How can a binder grip a surface that mixes acidic side chains, aromatic rings and exposed backbone? Polar groups need partners to replace the water they lose, while rings need a close nonpolar fit. The target here is adenylyl-sulfate kinase from Spirosoma, and the binder is a nanobody.

Target sequence: MNTNAIVIWLTGLSGAGKTTIAQELVRQLSRQGVKACNLDGDQLRKGLNANLSYSEADRTENVRRTAEVAKLMADNGIVPIVSLISPTQAMRSLARSIVSDHRFVLVYVNAPLALCEQRDVKQLYKKARLGLVTQFTGIDAAYEAPHDYDIELLTAYQDVLTCTASIQQYITHAYSTIDQ

Starting nanobody: QVQLQESGGGLVQAGGSLTLSCAVSGLTFSLIYMGWFRQAPGKEREFVAAIGGGGGNTYYTDSVKGRFTISRDNAKNTVFLQMNSLKPEDTAVYYCAAADYGGPYSLRRGQIADYWGQGTQVTVSS

The predicted pose of the binder on its target:
């Protein structure tokens, strides 16, 4: 079993840039010969999590299942890169506890709500404002900004390549100097 | 060339106040995470406070919460530490530190800070 693997967990609002950053990071790691997999909340809801609603209980179960998959991947030498809103401190703490045998890197993808709405790639903010989607994080459900993140990414000012470089530079400095 | 220059240290009586400043050059100031550390005689350097690039995310060690305030002025490329209700145990050399990656929470682990000032002495007499 691999017990010193790294789990990268991106938290933030819908439209903050989590999936784009995660996909680019997987591509970069692949070119370095590192096996990585993006565990994307929307993708998981098309299969493993297809039976889950957006209630608080089901959002917590979504986080729990995603963390268990991340743990399994990490145990087997695959770097899991999670892109999941994970809106509450309790949900993120649950994820950390599930992958506690590994190095958990919490990445706060910090974009203002207004920018996320302007981006609105999937028309989800529009639907939420019209009442067609309820319990939407940032509109009628709270997002608890993390205070215990390892990395802050300011996607209003930083492009994808800057964001992925920040992640890789942090991992290099945090773990190559203290992994003994 | 990156430079961090602390100022504002000195001698103060217990219960008094001081404001430390750290002027930064050679970095894009709005994109860096700033912190203050201190080292008392015979002790290891310890984290005091950190602030994010936008100024809203601040972190403090428990012994200074409510007494110290970190702030920044991005137009002047300067970070401040307002120290109120000073105690003799606050006596130390205070260091300004910066990182251009990670975040203000992780900066409390000084190992990610690549840039350090020379330090300014704060002495609190009883």
């Amino acid at each position: 079993m691999n017990t010193n693997a790294i789990v990268i967990w991106l938290t933030g609002l819908s439209g903050a840039g989590k999936t784009t950053i995660a996909q680019e990071l997987v591509r970069q790691l692949s070119r370095q010969g590192v096996k990585a997999c993006n565990l994307d909340g929307d993708q998981l809801r098309k299969g493993l999590n297809a039976n889950l609603s957006y209630s608080e209980a089901d959002r917590t179960e979504n986080v729990r299942r995603t963390a268990e998959v991340a743990k399994l991947m990490a145990d087997n030498g695959i770097v899991p890169i999670v892109s999941l809103i994970s809106p509450t401190q309790a949900m993120r703490s649950l994820a950390r506890s599930i992958v506690s045998d590994h190095r958990f890197v919490l990445v706060y993808v910090n974009a203002p709500l207004a920018l996320c709405e302007q981006r609105d790639v999937k028309q989800l903010y529009k639907k939420a404002r019209l009442g067609l989607v309820t319990q939407f994080t940032g509109i009628d459900a709270a997002y608890e900004a993390p205070h215990d993140y390892d990395i802050e990414l300011l996607t209003a000012y930083q492009d994808v390549l800057t964001c992925t470089a920040s992640i890789q530079q942090y991992i290099t400095h945090a773990y190559s100097t203290i992994d003994q | 060339q990156v430079q961090l220059q602390e100022s504002g240290g000195g001698l103060v009586q217990a219960g008094g106040s001081l404001t430390l400043s750290c002027a930064v050059s050679g970095l894009t100031f709005s994109l860096i995470y700033m912190g203050w550390f201190r080292q008392a005689p015979g002790k290891e350097r310890e984290f005091v406070a950190a602030i994010g690039g936008g100024g809203g995310n601040t972190y403090y060690t428990d012994s200074v919460k409510g007494r110290f305030t970190i702030s920044r002025d991005n137009a002047k490329n300067t970070v401040f530490l307002q120290m109120n209700s000073l105690k003799p145990e606050d006596t130390a050399v205070y260091y300004c530190a910066a990182a251009d990656y990670g975040g203000p929470y992780s900066l409390r682990r000084g190992q990610i800070a690549d840039y350090w000032g020379q330090g300014t002495q704060v002495t609190v007499s009883s």

Numbering is sequential along each chain, not by an antibody scheme. At the start, the nanobody's three binding loops, CDR1 to CDR3, meet a target loop (H147 to D150), a strand (E152) and a helix (Q169, Y170, H173). All structures and binding outcomes here are computed, not measured. Each step makes substitutions in the parent sequence, the best nanobody so far.

## Step 1: S30R/D114L

Problem: What does S30R/D114L, in CDR1 and CDR3, do to the starting nanobody?

Solution: Predicted binding is stronger, and both substitutions enter the parent sequence. S30 has no lasting contact, whereas R30 lies against target Y157. D114 grazes target Q169 and H173, while L114 makes no consistent contact. The nanobody also repositions: its Y33 gains a hydrogen bond to target E152 and its Q111 meets Y170, while its Y59 loses a bond to Y149 and its Y101 leaves H173. Neither substitution can be credited alone.

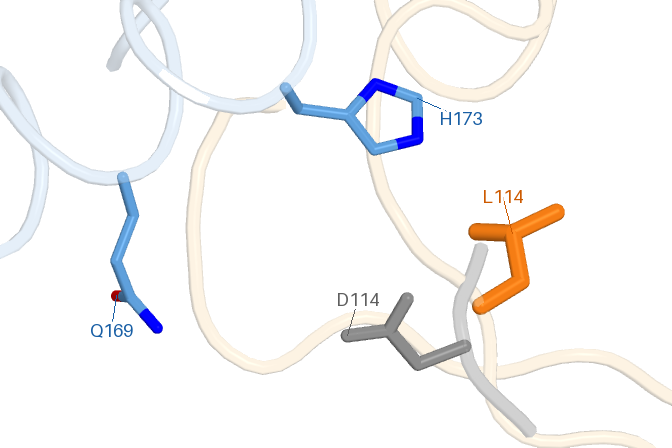
D114L near target Q169 and H173, with the old side chain gray, the new one orange and target residues blue. Each close-up shows one of several predicted models, with close polar atoms joined by dashes; the text counts only contacts that most of the models share.

## Step 2: Y101R

Problem: How does Y101R in CDR3 fare?

Solution: Predicted binding is much weaker, and Y101 stays. Its ring rests on S166, Q169 and Y170 of the target helix, but with arginine the model cannot place the nanobody reliably. A flexible, charged chain probably substitutes poorly for a flat ring on this uncharged patch.

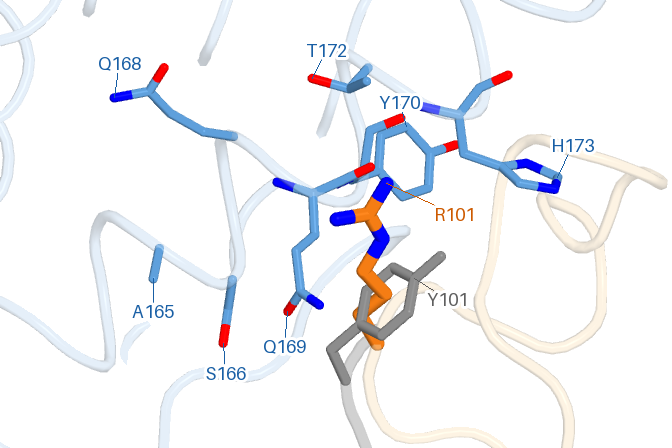
Y101R, overlaid on the parent pose, near target S166, Q169 and Y170.

## Step 3: G102V/P104A

Problem: What follows from G102V/P104A in CDR3?

Solution: The pair is predicted to be very harmful and is dropped. In the parent, G102 forms a backbone-to-backbone hydrogen bond with target E152, and P104 leans on target Y149. The variant has no dependable pose. Valine may crowd the backbone pairing, or losing proline may loosen the loop.

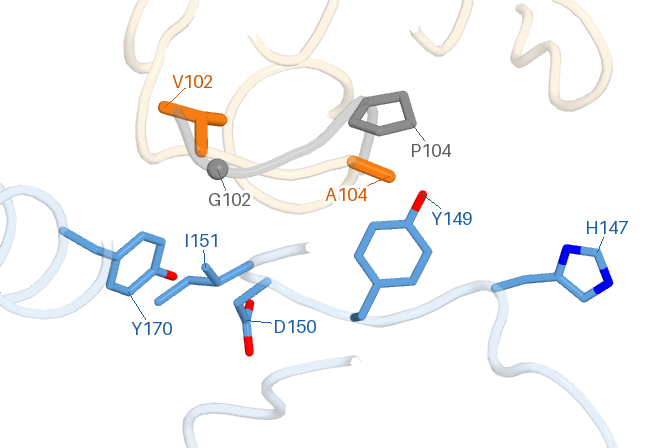
G102V/P104A, overlaid on the parent pose, near target Y149, D150 and I151.

## Step 4: G103P

Problem: What is the effect of G103P in CDR3?

Solution: By the model, this variant is far less likely to bind, so G103 remains. Glycine only brushes target Y149 and D150, yet proline leaves the placement uncertain. Proline restricts the backbone and removes its amide hydrogen, which may matter more than those light contacts suggest.

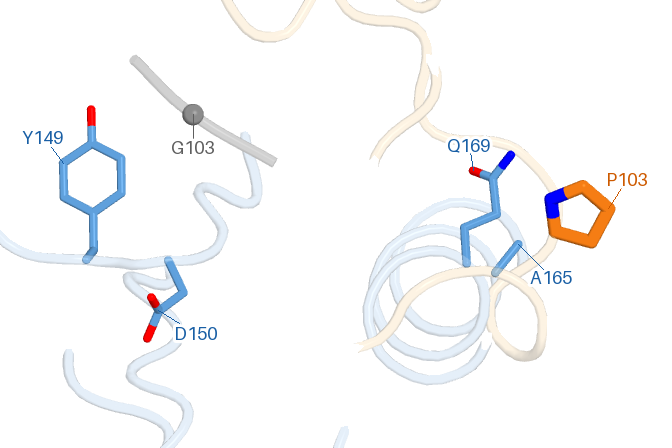
G103P, overlaid on the parent pose, near target Y149 and D150.

## Step 5: Y101N

Problem: What happens with Y101N in CDR3?

Solution: Predicted binding is sharply reduced, and tyrosine is kept. No reliable complex emerges once the ring against target S166, Q169 and Y170 is gone. Asparagine is neutral, so arginine's charge is unlikely to be the whole explanation for step 2.

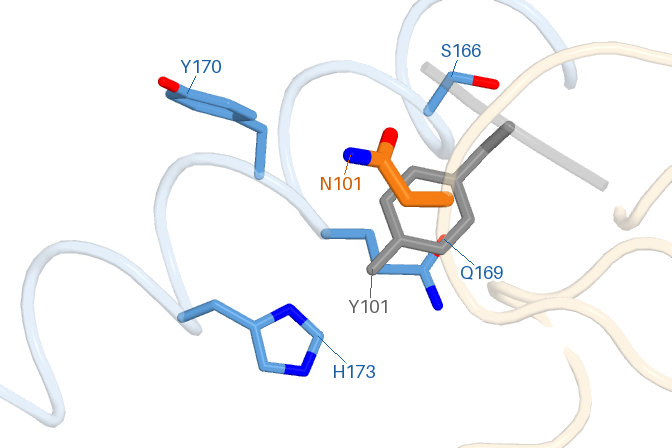
Y101N beside target S166, Q169, Y170 and H173.

## Step 6: Y59R/Y105F

Problem: How does the nanobody respond to Y59R/Y105F, in CDR2 and CDR3?

Solution: Predicted binding is far weaker, and neither substitution is kept. Y59 hydrogen-bonds to the backbone of target H147, while Y105 lies against target D148 and Y149. Changing both leaves no trustworthy pose. Two contacts with the same target loop are altered together, so the cause cannot be isolated.

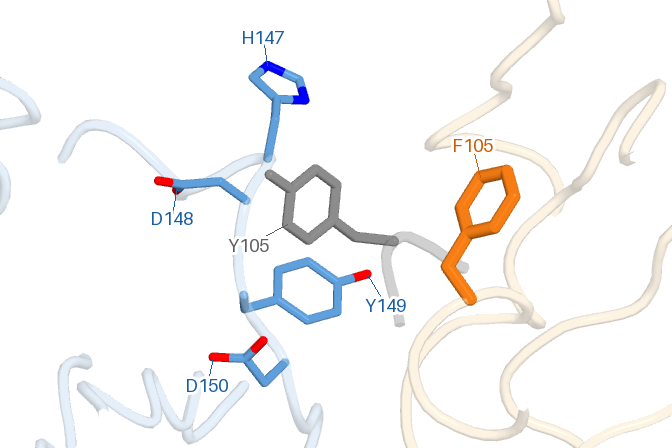
Y105F, overlaid on the parent pose, near target H147 to D150.

## Step 7: Y101N/Q111E

Problem: What comes of Y101N/Q111E in CDR3?

Solution: This combination is predicted to be very harmful and is set aside. Both original residues touch target Y170, and the variant cannot be placed with confidence. Y101N alone already has this effect, so we learn only that glutamate at 111 does not rescue it.

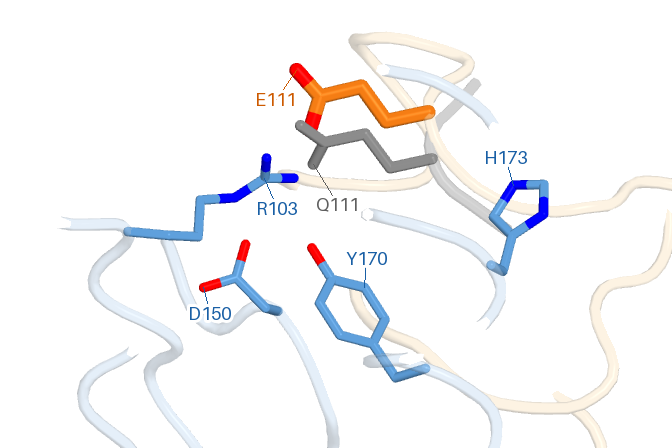
Q111E near target R103, D150, Y170 and H173.

## Step 8: Y101F/Y105W

Problem: What does Y101F/Y105W in CDR3 do?

Solution: Predicted binding is essentially unchanged, and the parent sequence stands. F101 keeps target S166, Q169 and Y170 and adds H173, while W105 retains target D148 and Y149. The nanobody's I112 and L114 gain helix contacts as its Q111 loses Y170. This suggests that the ring at 101 matters more than its hydroxyl.

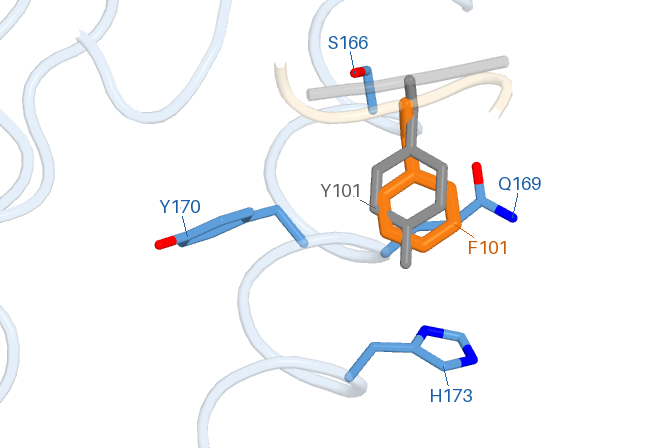
Y101F beside target S166, Q169, Y170 and H173.

## Step 9: G55A

Problem: How does G55A in CDR2 affect the design?

Solution: Predicted binding is improved, and A55 joins the parent sequence. G55 has no regular partner, but the backbone of A55 hydrogen-bonds to target E152. A methyl group cannot make that bond itself, so it probably favors a loop shape that does.

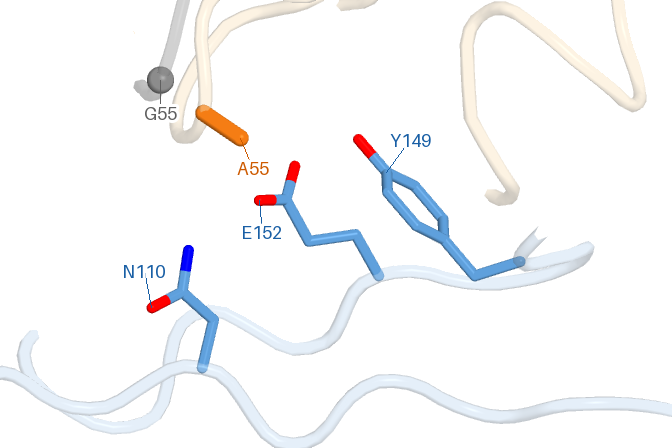
G55A near target N110, Y149 and E152.

## Step 10: Y105R

Problem: What is the result of Y105R in CDR3?

Solution: The variant is less likely to bind, by the model, and Y105 stays. Tyrosine now rests on target D148. Arginine touches D148 and Y149 and forms a salt bridge with D150, but also approaches the target's positive R96. Repulsion, or loss of the ring, may outweigh the bridge and the helix contacts gained by the nanobody's S106 and I112.

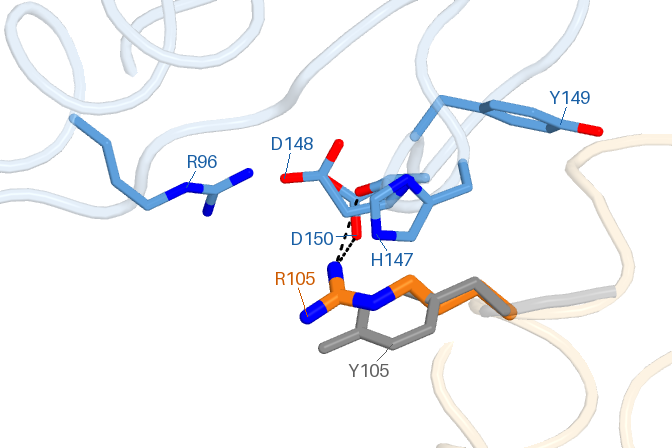
Y105R among target R96, D148, Y149 and D150.

## Step 11: R109S

Problem: What does R109S in CDR3 change?

Solution: Predicted binding is weaker, so R109 is retained. Arginine forms a salt bridge with target D150, whereas the short, neutral serine has no stable contact. The nanobody's G103 gains a backbone bond with D150, but this apparently does not replace the charge pair.

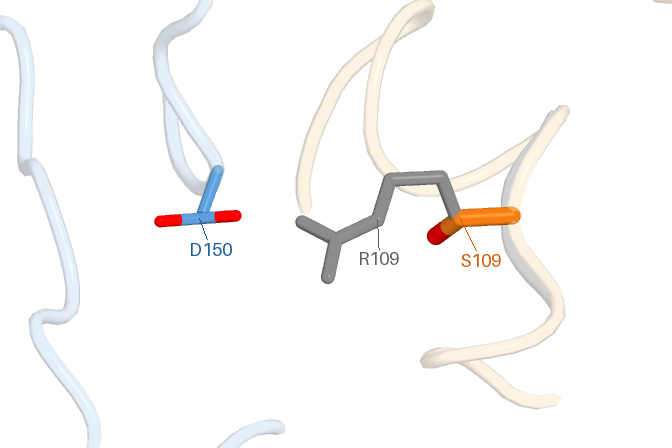
R109S near target D150.

## Step 12: I112V

Problem: How does I112V in CDR3 turn out?

Solution: It is predicted to be helpful and is carried forward. Both side chains sit against target Y170, and V112 adds a backbone hydrogen bond to target H173. Being one carbon smaller, valine may let the loop settle closer to the helix.

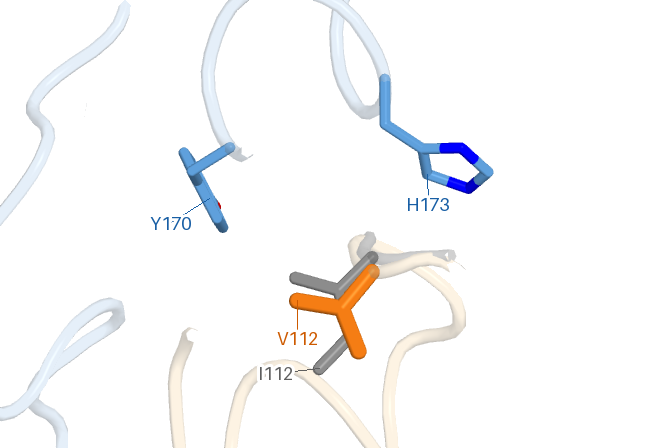
I112V beside target Y170 and H173.

## Step 13: Y33H/S106T

Problem: What happens with Y33H/S106T, in CDR1 and CDR3?

Solution: Predicted binding is greatly reduced, and both substitutions are discarded. Y33 touches and hydrogen-bonds to target E152, while S106 nestles against target D150 and bonds to its backbone. The variant's pose is unresolved. Histidine may be too short, or threonine's extra methyl too bulky, but this step cannot distinguish them.

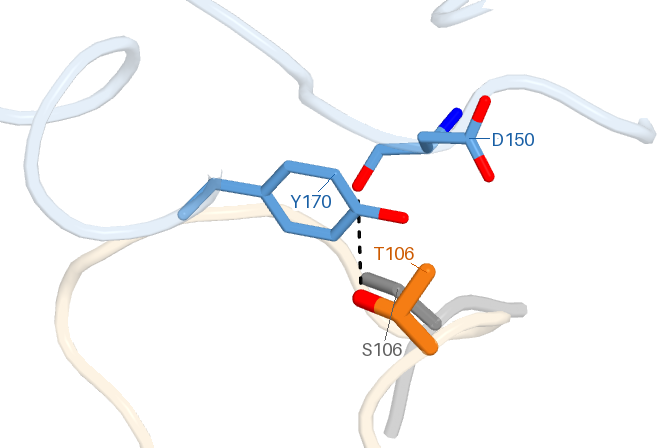
S106T near target D150 and Y170.

## Step 14: Y59W

Problem: What follows from Y59W in CDR2?

Solution: Predicted binding is stronger, and W59 enters the parent sequence. Tyrosine's hydrogen bond to the backbone of target H147 gives way to tryptophan lying across H147 and D148. Nearby, the nanobody's G54 gains a backbone bond to target E152, and its A55 meets Y149. Broader coverage and these additions plausibly repay the lost bond.

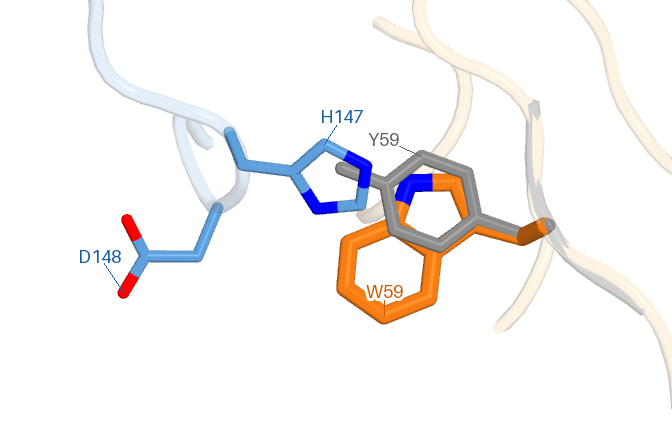
Y59W beside target H147 and D148.

## Step 15: D100T/Q111M

Problem: How does D100T/Q111M in CDR3 fare?

Solution: By the model, the variant is more likely to bind, and both substitutions are kept. Neither residue at 100 holds a contact with the target. M111 preserves glutamine's contacts with target Y170 and A174 and extends to Y175. In CDR2, N57 and the T58 backbone gain hydrogen bonds to target Y149 and H147, respectively. Methionine seems suited to this largely nonpolar patch, though removing the charge at 100 may also contribute.

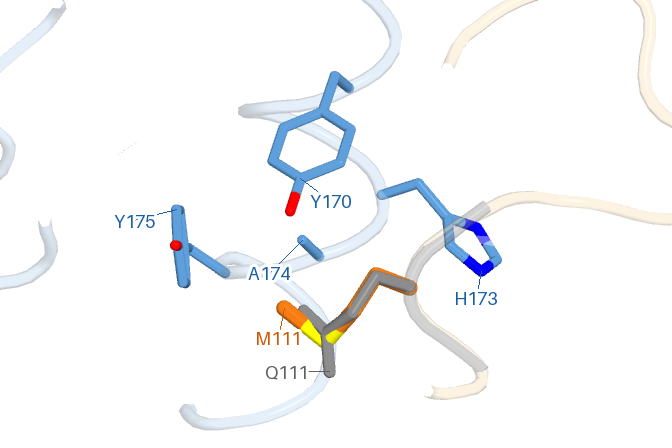
Q111M near target Y170, H173, A174 and Y175.

## Step 16: L31G

Problem: What is the effect of L31G in CDR1?

Solution: Predicted binding is much weaker, so L31 stays. Leucine rests against target Y157, and with glycine the model finds no convincing pose. The substitution removes a nonpolar contact and may also make the loop too flexible.

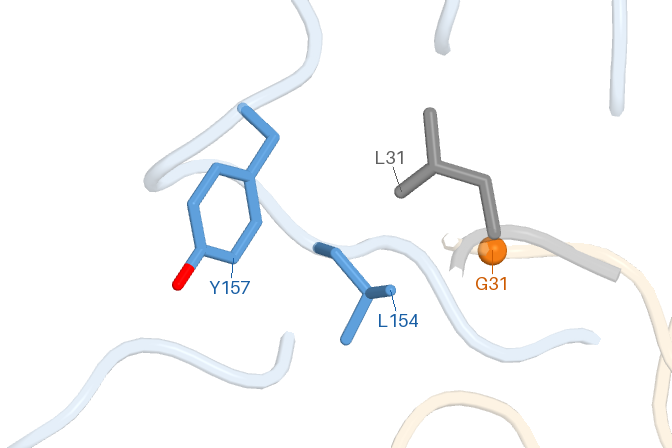
L31G near target L154 and Y157.

## Step 17: Y101L

Problem: What does Y101L in CDR3 do?

Solution: It is predicted to be very harmful, and Y101 remains. With leucine replacing the ring on target S166, Q169 and Y170, the placement becomes unreliable. Hydrophobicity alone appears insufficient: among the replacements tried here, only aromatic phenylalanine, tested alongside Y105W, preserves predicted binding.

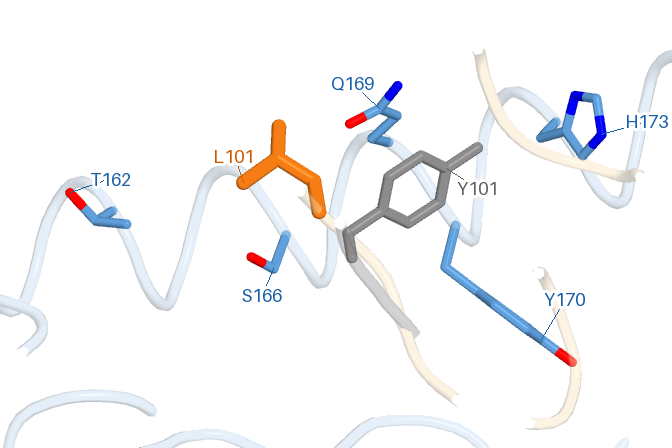
Y101L near target S166, Q169, Y170 and H173.

## What this target wants

The best design comes from step 15 and carries S30R/G55A/Y59W/D100T/Q111M/I112V/D114L. Its interface is modelled with confidence, and its predicted binding is much stronger than the starting nanobody's.

Final nanobody: QVQLQESGGGLVQAGGSLTLSCAVSGLTFRLIYMGWFRQAPGKEREFVAAIGGGAGNTWYTDSVKGRFTISRDNAKNTVFLQMNSLKPEDTAVYYCAAATYGGPYSLRRGMVALYWGQGTQVTVSS

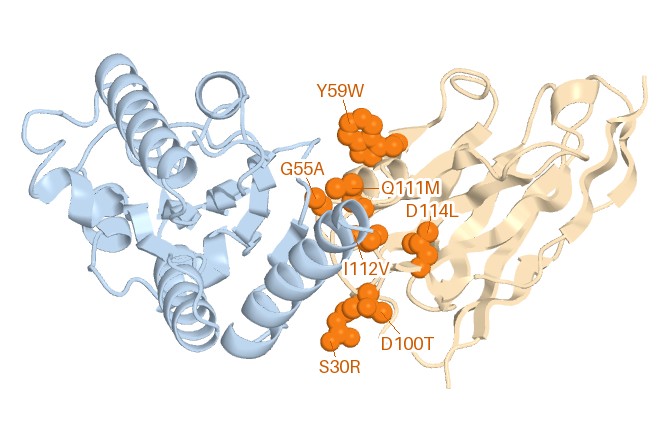
The final complex, with the target pale blue, the nanobody pale orange and side chains that differ from the start as orange spheres.

Against the target helix around Y170, the predictions favor an aromatic ring at nanobody position 101 and valine at 112, with methionine at 111 as part of a paired change. Along the target loop, they favor tryptophan at 59 over H147 and D148, an aromatic residue at 105, and R109 opposite D150. Target Y157 is covered by L31 and R30.

Target E152 and D150 call for hydrogen bonds. These come from the nanobody's Y33 and S106 side chains and from the backbone of its small residues G54, A55, G102 and G103.

The predictions argue against a nonaromatic residue at 101, proline at 103, glycine at 31, serine at 109, and arginine at 105 near target R96. They also disfavor G102V/P104A, Y59R/Y105F and Y33H/S106T, though only as pairs.